Client: My target is a YCII-related domain-containing protein from Actinomycetes, possibly a single domain of it: MQFALLYYYDPAVAGPTKEELLDWLAFDGAVRKAGAFVHEAGFHSASRARTVRVRDGKPATEQGGATGAPVLAGYYVIDVDTIEAAEGWAARIPTARYGAVEVRPIVQYDA

The starting antibody Fv, numbered sequentially along each chain, is: VH: EVQLVQSGAEVKKPGSSVKVSCKASGGSISGYAVSWVRQAPGQGLEWMGVILAAVGYINYAQKFQGRVTITADESTSTAYMELSSLRSEDTAVYYCARAQDFRRKYSGFAYWGQGTLVTVSS VL: NFMLTQPHSVSESPGKTVTISCTRSSGNIGRNGVQWYQQRPGSAPTTVIYDNSKRPSGVPDRFSGSIDSSSNSASLTISGLKTEDEADYYCQSADYDAEIGVFGGGTKLTVL

Folding the sequences together gives this model.
Amino acid sequence: MQFALLYYYDPAVAGPTKEELLDWLAFDGAVRKAGAFVHEAGFHSASRARTVRVRDGKPATEQGGATGAPVLAGYYVIDVDTIEAAEGWAARIPTARYGAVEVRPIVQYDA
Amino acid sequence: EVQLVQSGAEVKKPGSSVKVSCKASGGSISGYAVSWVRQAPGQGLEWMGVILAAVGYINYAQKFQGRVTITADESTSTAYMELSSLRSEDTAVYYCARAQDFRRKYSGFAYWGQGTLVTVSS
Amino acid sequence: NFMLTQPHSVSESPGKTVTISCTRSSGNIGRNGVQWYQQRPGSAPTTVIYDNSKRPSGVPDRFSGSIDSSSNSASLTISGLKTEDEADYYCQSADYDAEIGVFGGGTKLTVL
Repeated sequence: MQFALLYYYDPAVAGPTKEELLDWLAFDGAVRKAGAFVHEAGFHSASRARTVRVRDGKPATEQGGATGAPVLAGYYVIDVDTIEAAEGWAARIPTARYGAVEVRPIVQYDA
Repeated sequence: EVQLVQSGAEVKKPGSSVKVSCKASGGSISGYAVSWVRQAPGQGLEWMGVILAAVGYINYAQKFQGRVTITADESTSTAYMELSSLRSEDTAVYYCARAQDFRRKYSGFAYWGQGTLVTVSS
Repeated sequence: NFMLTQPHSVSESPGKTVTISCTRSSGNIGRNGVQWYQQRPGSAPTTVIYDNSKRPSGVPDRFSGSIDSSSNSASLTISGLKTEDEADYYCQSADYDAEIGVFGGGTKLTVL
């Protein structure tokens, strides 16, 4: 089963420490070593985002993300047997300590 | 635009050491893995080892364990590879390569140096 | 530990399509990404495919990568072959257990 691990940060927290970088490397290495890794993407700051809405056929674009804090910083996709296993991986993502990691089962469609 | 510029070709005697440099311009090696890869004449690419200087991570291929030392100077954006106890079989072109992103340690090279020919002859 | 096995050489005529295989001995091909590097004579390698199927900016779309889980192999496909495609091609994948980068043996492409 595939799960998205959406990781969020708190912009009020100072940037990554050396310890946080080590924890990121440990997480990334471990998920790959376990054979659970599928995909990842990290995002630039939400200040570089654009939010687009269409109302009454009229598109509008706003600077920034669709929501405030916590800010979505990126995601992993992993392949594990259960949501509990995915939660175990999510807890190891460093931003779980001060932000959040949202675990989402990915829809599987018949080919 | 990141460019990796390596030191010039070297001719060495058996039993000596060589130290090859790899300087990044237009970018940094800080926070990225830098790997060293060699290619003997007429042969394929051979992975030697890696450094991720920001966190002090280093690993070597078992074949080179004990003879290779990979270091970095973050202030000059320069990685180094030193190979000791040189033999004629160490005659090769040595390349540095930088990972495409922070999380890749062993593969996914986005930038390659031009290569450094090291000739070991008696 | 795993090995990546490539054919020693392949050849095909200009304008045609060639496929270069990369077979993994154990574990799942493509799970941690397969890279493809092109090396012309006397030159450093350059990346033509990363993460199984993605092309770096500036690489023509006639270069494509794919994974076949049933044969545990990756493929580099070059369509519309040009004489400048004549080069050596290497696949690569990470071995996270051994903590190394594994290269295939290389394939010499000849464009006849």

How does it sit?

Consultant: It has no reliable placement on the target. Every structure and outcome we discuss is computed, not measured.

Client: What does phenylalanine in place of light Tyr96, in CDR-L3, do?

Consultant: Without a pose, the tyrosine's partners are unknown. This mutant is predicted to bind worse. It too is unplaced, so contacts cannot explain why the hydroxyl might matter.

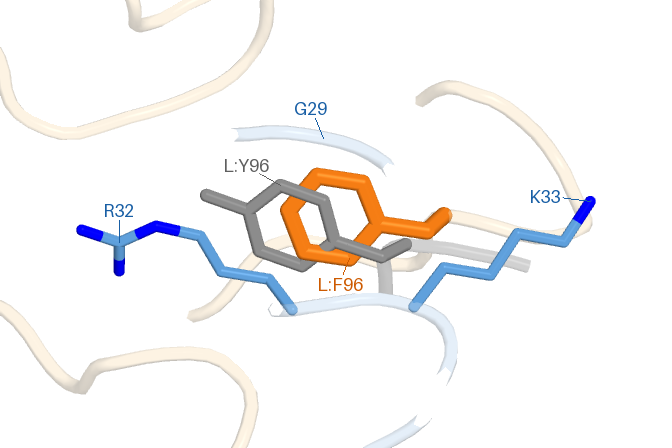
Phenylalanine (orange) in place of light Tyr96 (gray), with target Gly29, Arg32 and Lys33 (blue). Only one of the repeated predictions is pictured each time, with dashes for its possible hydrogen bonds; the text follows the consensus of the predictions, so the two can differ.

Client: And lysine in place of light Arg31, in CDR-L1?

Consultant: The arginine's contacts are also unknown. The swap is predicted to be tolerated, without gain. It keeps the positive charge, and the pose stays uncertain.

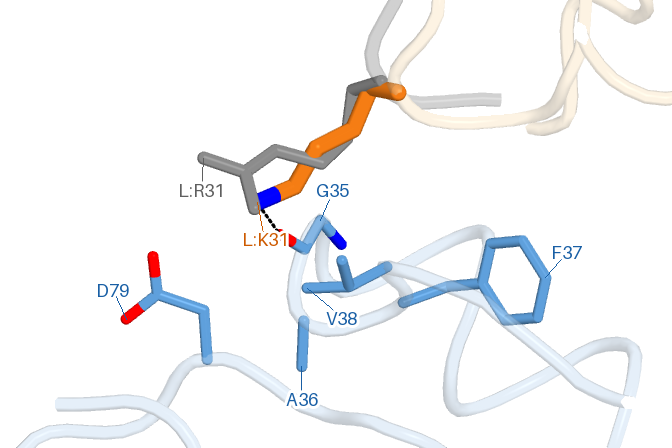
Lysine in place of light Arg31, with target Gly35, Phe37 and Asp79.

Client: What about asparagine in place of heavy Gln100 and glutamate in place of heavy Lys105, in CDR-H3?

Consultant: Neither original has assignable contacts. The pair is computed to be favorable and becomes the working design. A pose emerges, with heavy Glu105 against target Leu25, though near the like-charged target Asp28. Heavy Asn100 has no lasting contact. Either swap could be responsible.

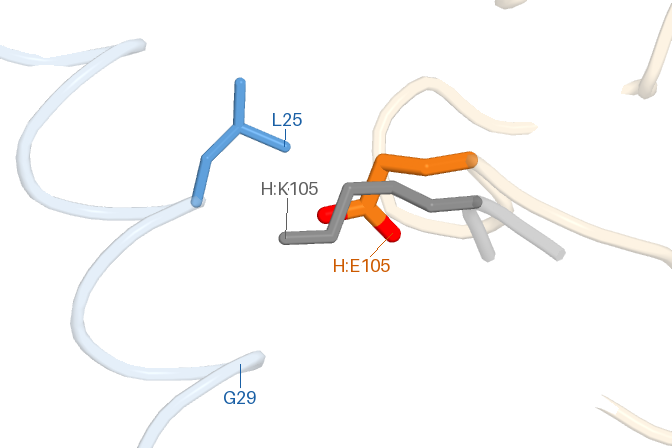
Glutamate in place of heavy Lys105, with target Leu25 and Gly29.

Client: From there, lysine in place of light Tyr96?

Consultant: The tyrosine lies against Gly29, Arg32 and Lys33 on a target helix. The mutant is predicted to bind far worse, and its placement becomes unreliable. Lysine probably sacrifices ring packing while bringing positive charge to a positive patch.

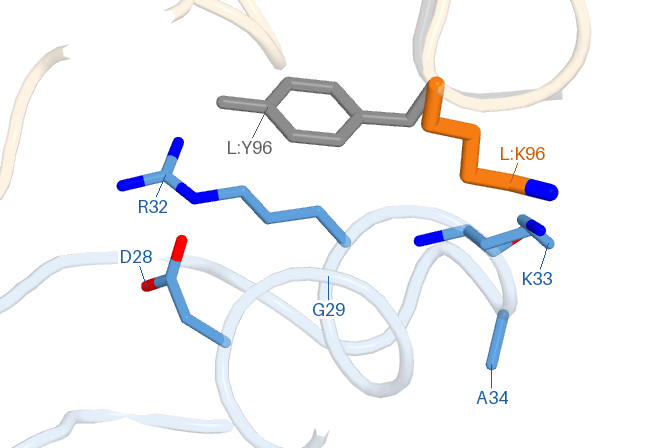
Lysine in place of light Tyr96, overlaid on the working design's pose, with target Gly29, Arg32 and Lys33.

Client: Suppose we take glutamate in place of heavy Asp101 and phenylalanine in place of light Tyr96?

Consultant: The aspartate sits near another acid, target Glu40, and the tyrosine covers that helical patch. Together the swaps are computed to be strongly unfavorable, leaving no dependable pose. Phenylalanine alone hurt earlier, so it may contribute.

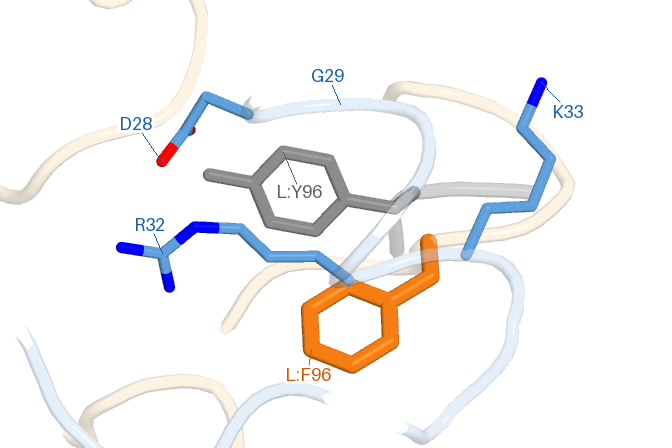
Phenylalanine in place of light Tyr96, overlaid on the working design's pose, with target Gly29, Arg32 and Lys33.

Client: Tryptophan in place of heavy Leu52, in CDR-H2?

Consultant: That leucine rests on target Leu25. The mutant underperforms in silico and cannot be placed with confidence. Tryptophan may be too bulky for this hydrophobic contact.

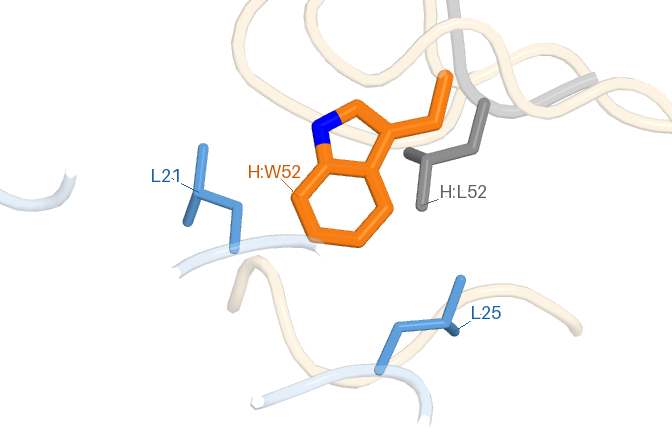
Tryptophan in place of heavy Leu52, with target Leu21 and Leu25.

Client: How about tyrosine in place of light Gly33, in CDR-L1?

Consultant: The glycine has no consistent partner. This mutant is predicted to bind far better and becomes the working design. The tyrosine packs against target Phe37 and His39, and hydrogen-bonds to His39 and the target Glu40 backbone. Light Arg31 also gains contact with target Gly35. The ring likely fills unused space beside the target strand.

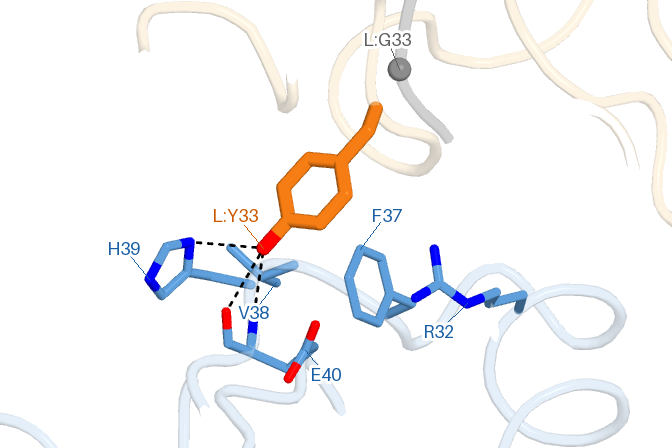
Tyrosine in place of light Gly33, with target Phe37, His39 and Glu40.

Client: And leucine in place of heavy Phe102?

Consultant: The phenylalanine touches target Leu21, Trp24 and Leu25. Leucine is predicted to be tolerated, but brings no gain and is not kept. It reaches both target leucines but not Trp24, and heavy Glu105 loses target Leu25. A smaller hydrophobic side chain seems sufficient.

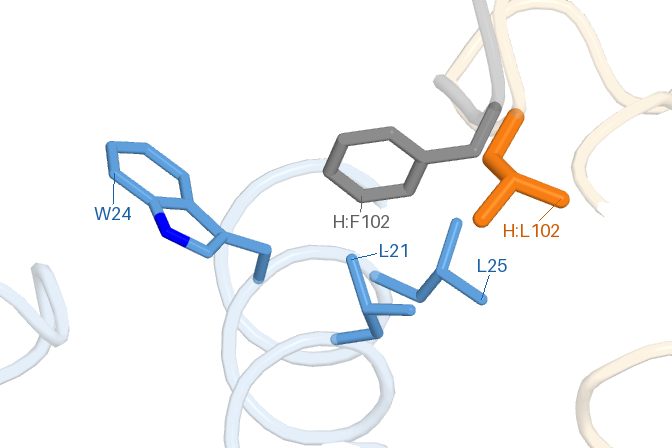
Leucine in place of heavy Phe102, with target Leu21, Trp24 and Leu25.

Client: What of arginine in place of heavy Phe102, with phenylalanine in place of heavy Arg103?

Consultant: Phe102 covers that hydrophobic patch, while Arg103 lies against target Asp28, salt-bridges target Glu40 and hydrogen-bonds to target Tyr76. The exchange is predicted to be severely damaging, and no trustworthy pose remains. Presumably it puts charge among leucines and a nonpolar ring among acids.

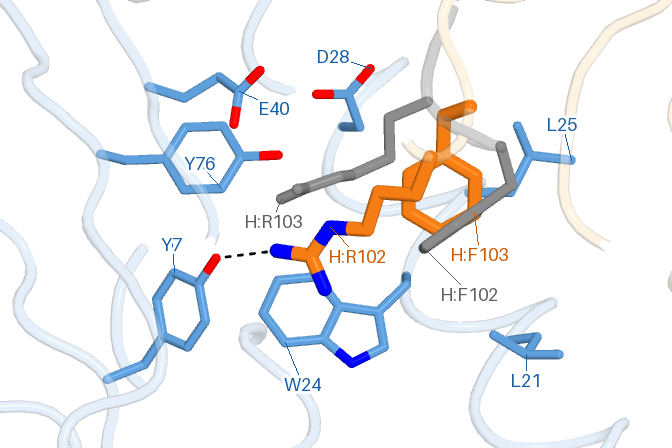
Arginine in place of heavy Phe102 and phenylalanine in place of heavy Arg103, with target Leu21, Leu25, Asp28, Glu40 and Tyr76.

Client: Histidine in place of heavy Asn100, plus arginine in place of heavy Glu105?

Consultant: The asparagine has no regular partner, and the glutamate touches target Leu25 near Asp28. The pair is computed to be neutral, so the working design stands. Histidine finds no partner either, arginine hydrogen-bonds to the target Leu25 backbone, and light Asp97 loses target Lys33. Gains and losses may cancel.

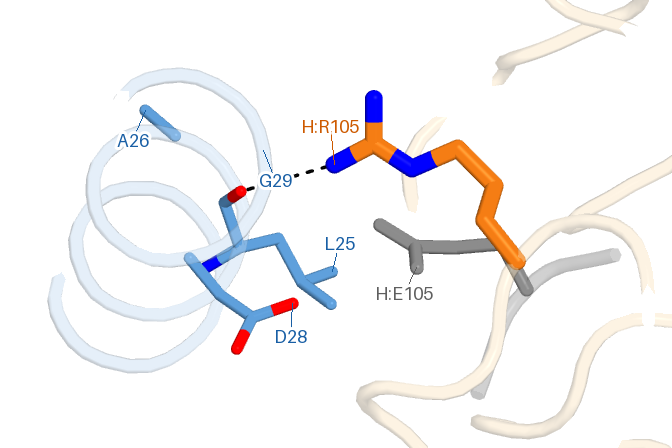
Arginine in place of heavy Glu105, with target Leu25 and Asp28.

Client: What about asparagine in place of both heavy Gly56 and light Lys54?

Consultant: The glycine makes no persistent contact, and the lysine grazes target His39. Predicted binding is about the same, and the pair is not adopted. Heavy Asn56 brushes target Lys18, while light Asn54 holds nothing. Both positions appear peripheral.

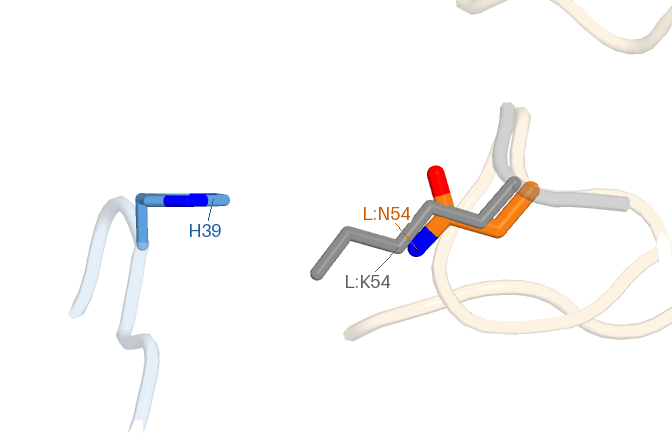
Asparagine in place of light Lys54, with target His39.

Client: Aspartate in place of heavy Arg104, with asparagine in place of light Arg31?

Consultant: Heavy Arg104 salt-bridges target Glu40, though it lies near target Arg32. Light Arg31 touches target Gly35 and salt-bridges target Asp79. This mutant greatly underperforms in silico and lacks a clear pose. Losing the salt bridges is a plausible cause, but the swaps cannot be separated.

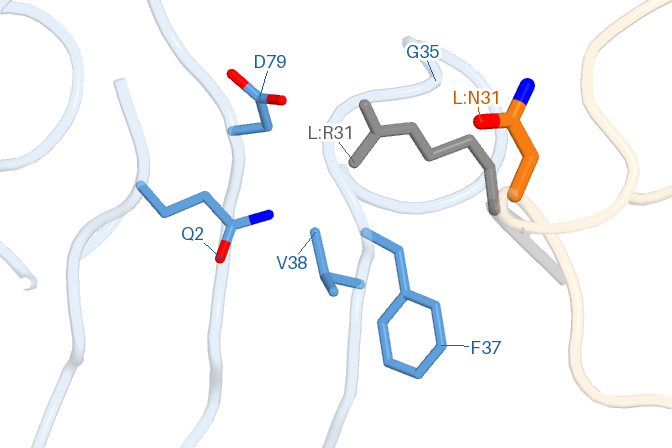
Asparagine in place of light Arg31, overlaid on the working design's pose, with target Gly35 and Asp79.

Client: And lysine in place of light Arg31, with glycine in place of light Tyr33?

Consultant: The arginine engages target Gly35 and Asp79, and the tyrosine engages target Phe37, His39 and Glu40. The combination is computed to be highly unfavorable. Lysine hydrogen-bonds to the target backbone at Gly35 and Phe37, while glycine holds nothing. Elsewhere, heavy Tyr57 meets target Leu25 and heavy Arg103 hydrogen-bonds to target Tyr7. Losing the tyrosine probably dominates, given the earlier single swaps at these positions.

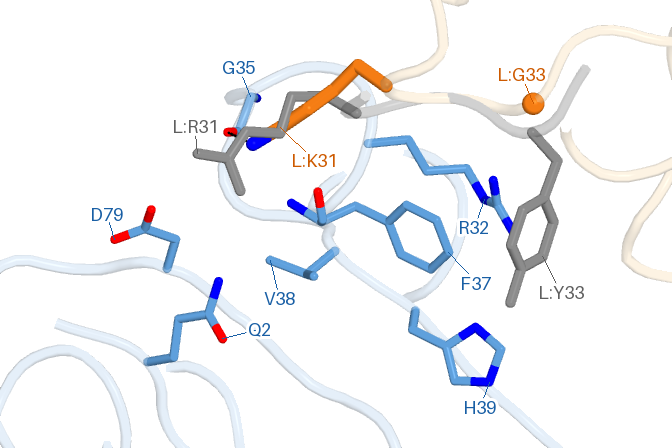
Lysine in place of light Arg31 and glycine in place of light Tyr33, with target Gly35, Phe37, His39 and Asp79.

Client: Tryptophan in place of heavy Glu105, and asparagine in place of light Tyr33?

Consultant: The glutamate leans on target Leu25, and the tyrosine on target Phe37 and His39. This mutant is predicted to bind much worse, with its pose unresolved. Asparagine is probably too short to replace the ring, although tryptophan's bulk may also matter.

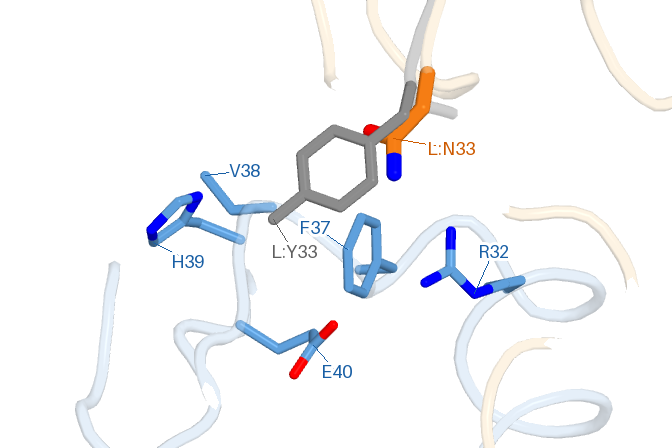
Asparagine in place of light Tyr33, with target Phe37, His39 and Glu40.

Client: How about tyrosine in place of heavy Gly31, in CDR-H1, with asparagine in place of heavy Gly56?

Consultant: Neither glycine steadily touches the target. The pair is predicted to be advantageous and joins the working design. Heavy Tyr31 lies on target Leu21, and heavy Asn56 skims target Lys18. Heavy Arg103 gains a hydrogen bond to target Tyr7, while heavy Phe102 loses target Trp24. Extra hydrophobic coverage may explain the gain, since Asn56 was earlier part of a neutral pair, but no mutant isolates the tyrosine.

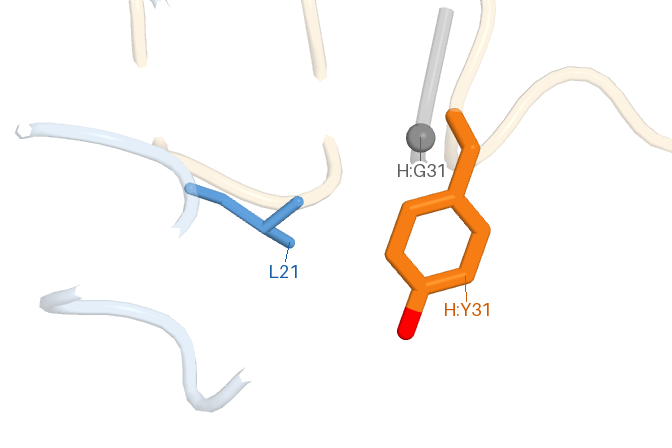
Tyrosine in place of heavy Gly31, with target Leu21.

Client: Asparagine in place of light Tyr33, with proline in place of light Asp97?

Consultant: The tyrosine holds target Phe37, His39 and Glu40, and the aspartate touches target Lys33. These swaps are predicted to be very damaging, and no convincing pose survives. The lost ring likely matters again, and proline may distort CDR-L3.

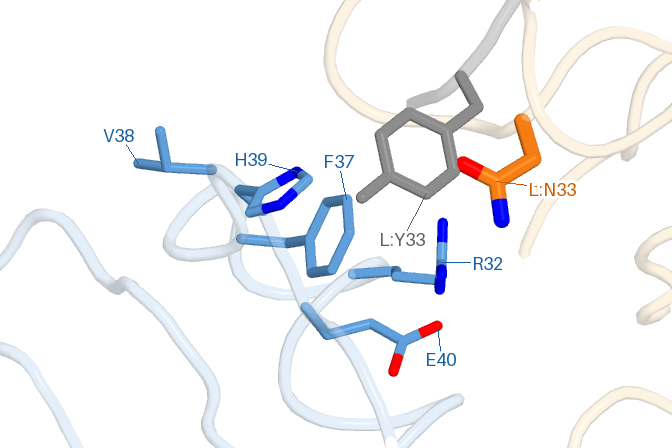
Asparagine in place of light Tyr33, with target Arg32, Phe37 and His39.

Client: Which design is best overall?

Consultant: The working design with heavy Tyr31, Asn56, Asn100 and Glu105, plus light Tyr33. It is predicted to bind far better than the start, with moderate confidence in its interface: VH: EVQLVQSGAEVKKPGSSVKVSCKASGGSISYYAVSWVRQAPGQGLEWMGVILAAVNYINYAQKFQGRVTITADESTSTAYMELSSLRSEDTAVYYCARANDFRREYSGFAYWGQGTLVTVSS VL: NFMLTQPHSVSESPGKTVTISCTRSSGNIGRNYVQWYQQRPGSAPTTVIYDNSKRPSGVPDRFSGSIDSSSNSASLTISGLKTEDEADYYCQSADYDAEIGVFGGGTKLTVL

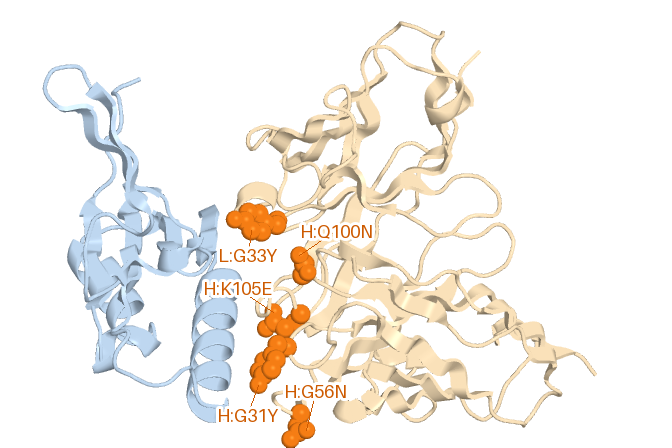
The final complex, with the target pale blue, the binder pale orange and side chains that differ from the start as orange spheres.

Client: So what does this target want?

Consultant: The predictions most clearly favor tyrosine at light 33, for packing and hydrogen bonds around target Phe37, His39 and Glu40. They also favor tyrosine at light 96, against target Gly29, Arg32 and Lys33. The target's helical Leu21, Leu22 and Leu25 suit hydrophobic cover from heavy Tyr31, Leu52, Val55 and phenylalanine or leucine at heavy 102. Heavy Arg103 and Arg104 complement target Glu40, and light Arg31 complements target Asp79, though the support for these arginines comes from paired swaps. Heavy 105 appears to accept either charge.

The predictions argue against shrinking light Tyr33, putting lysine or phenylalanine at light 96, crowding heavy 52 with tryptophan, or exchanging the hydrophobic and charged residues at heavy 102 and 103.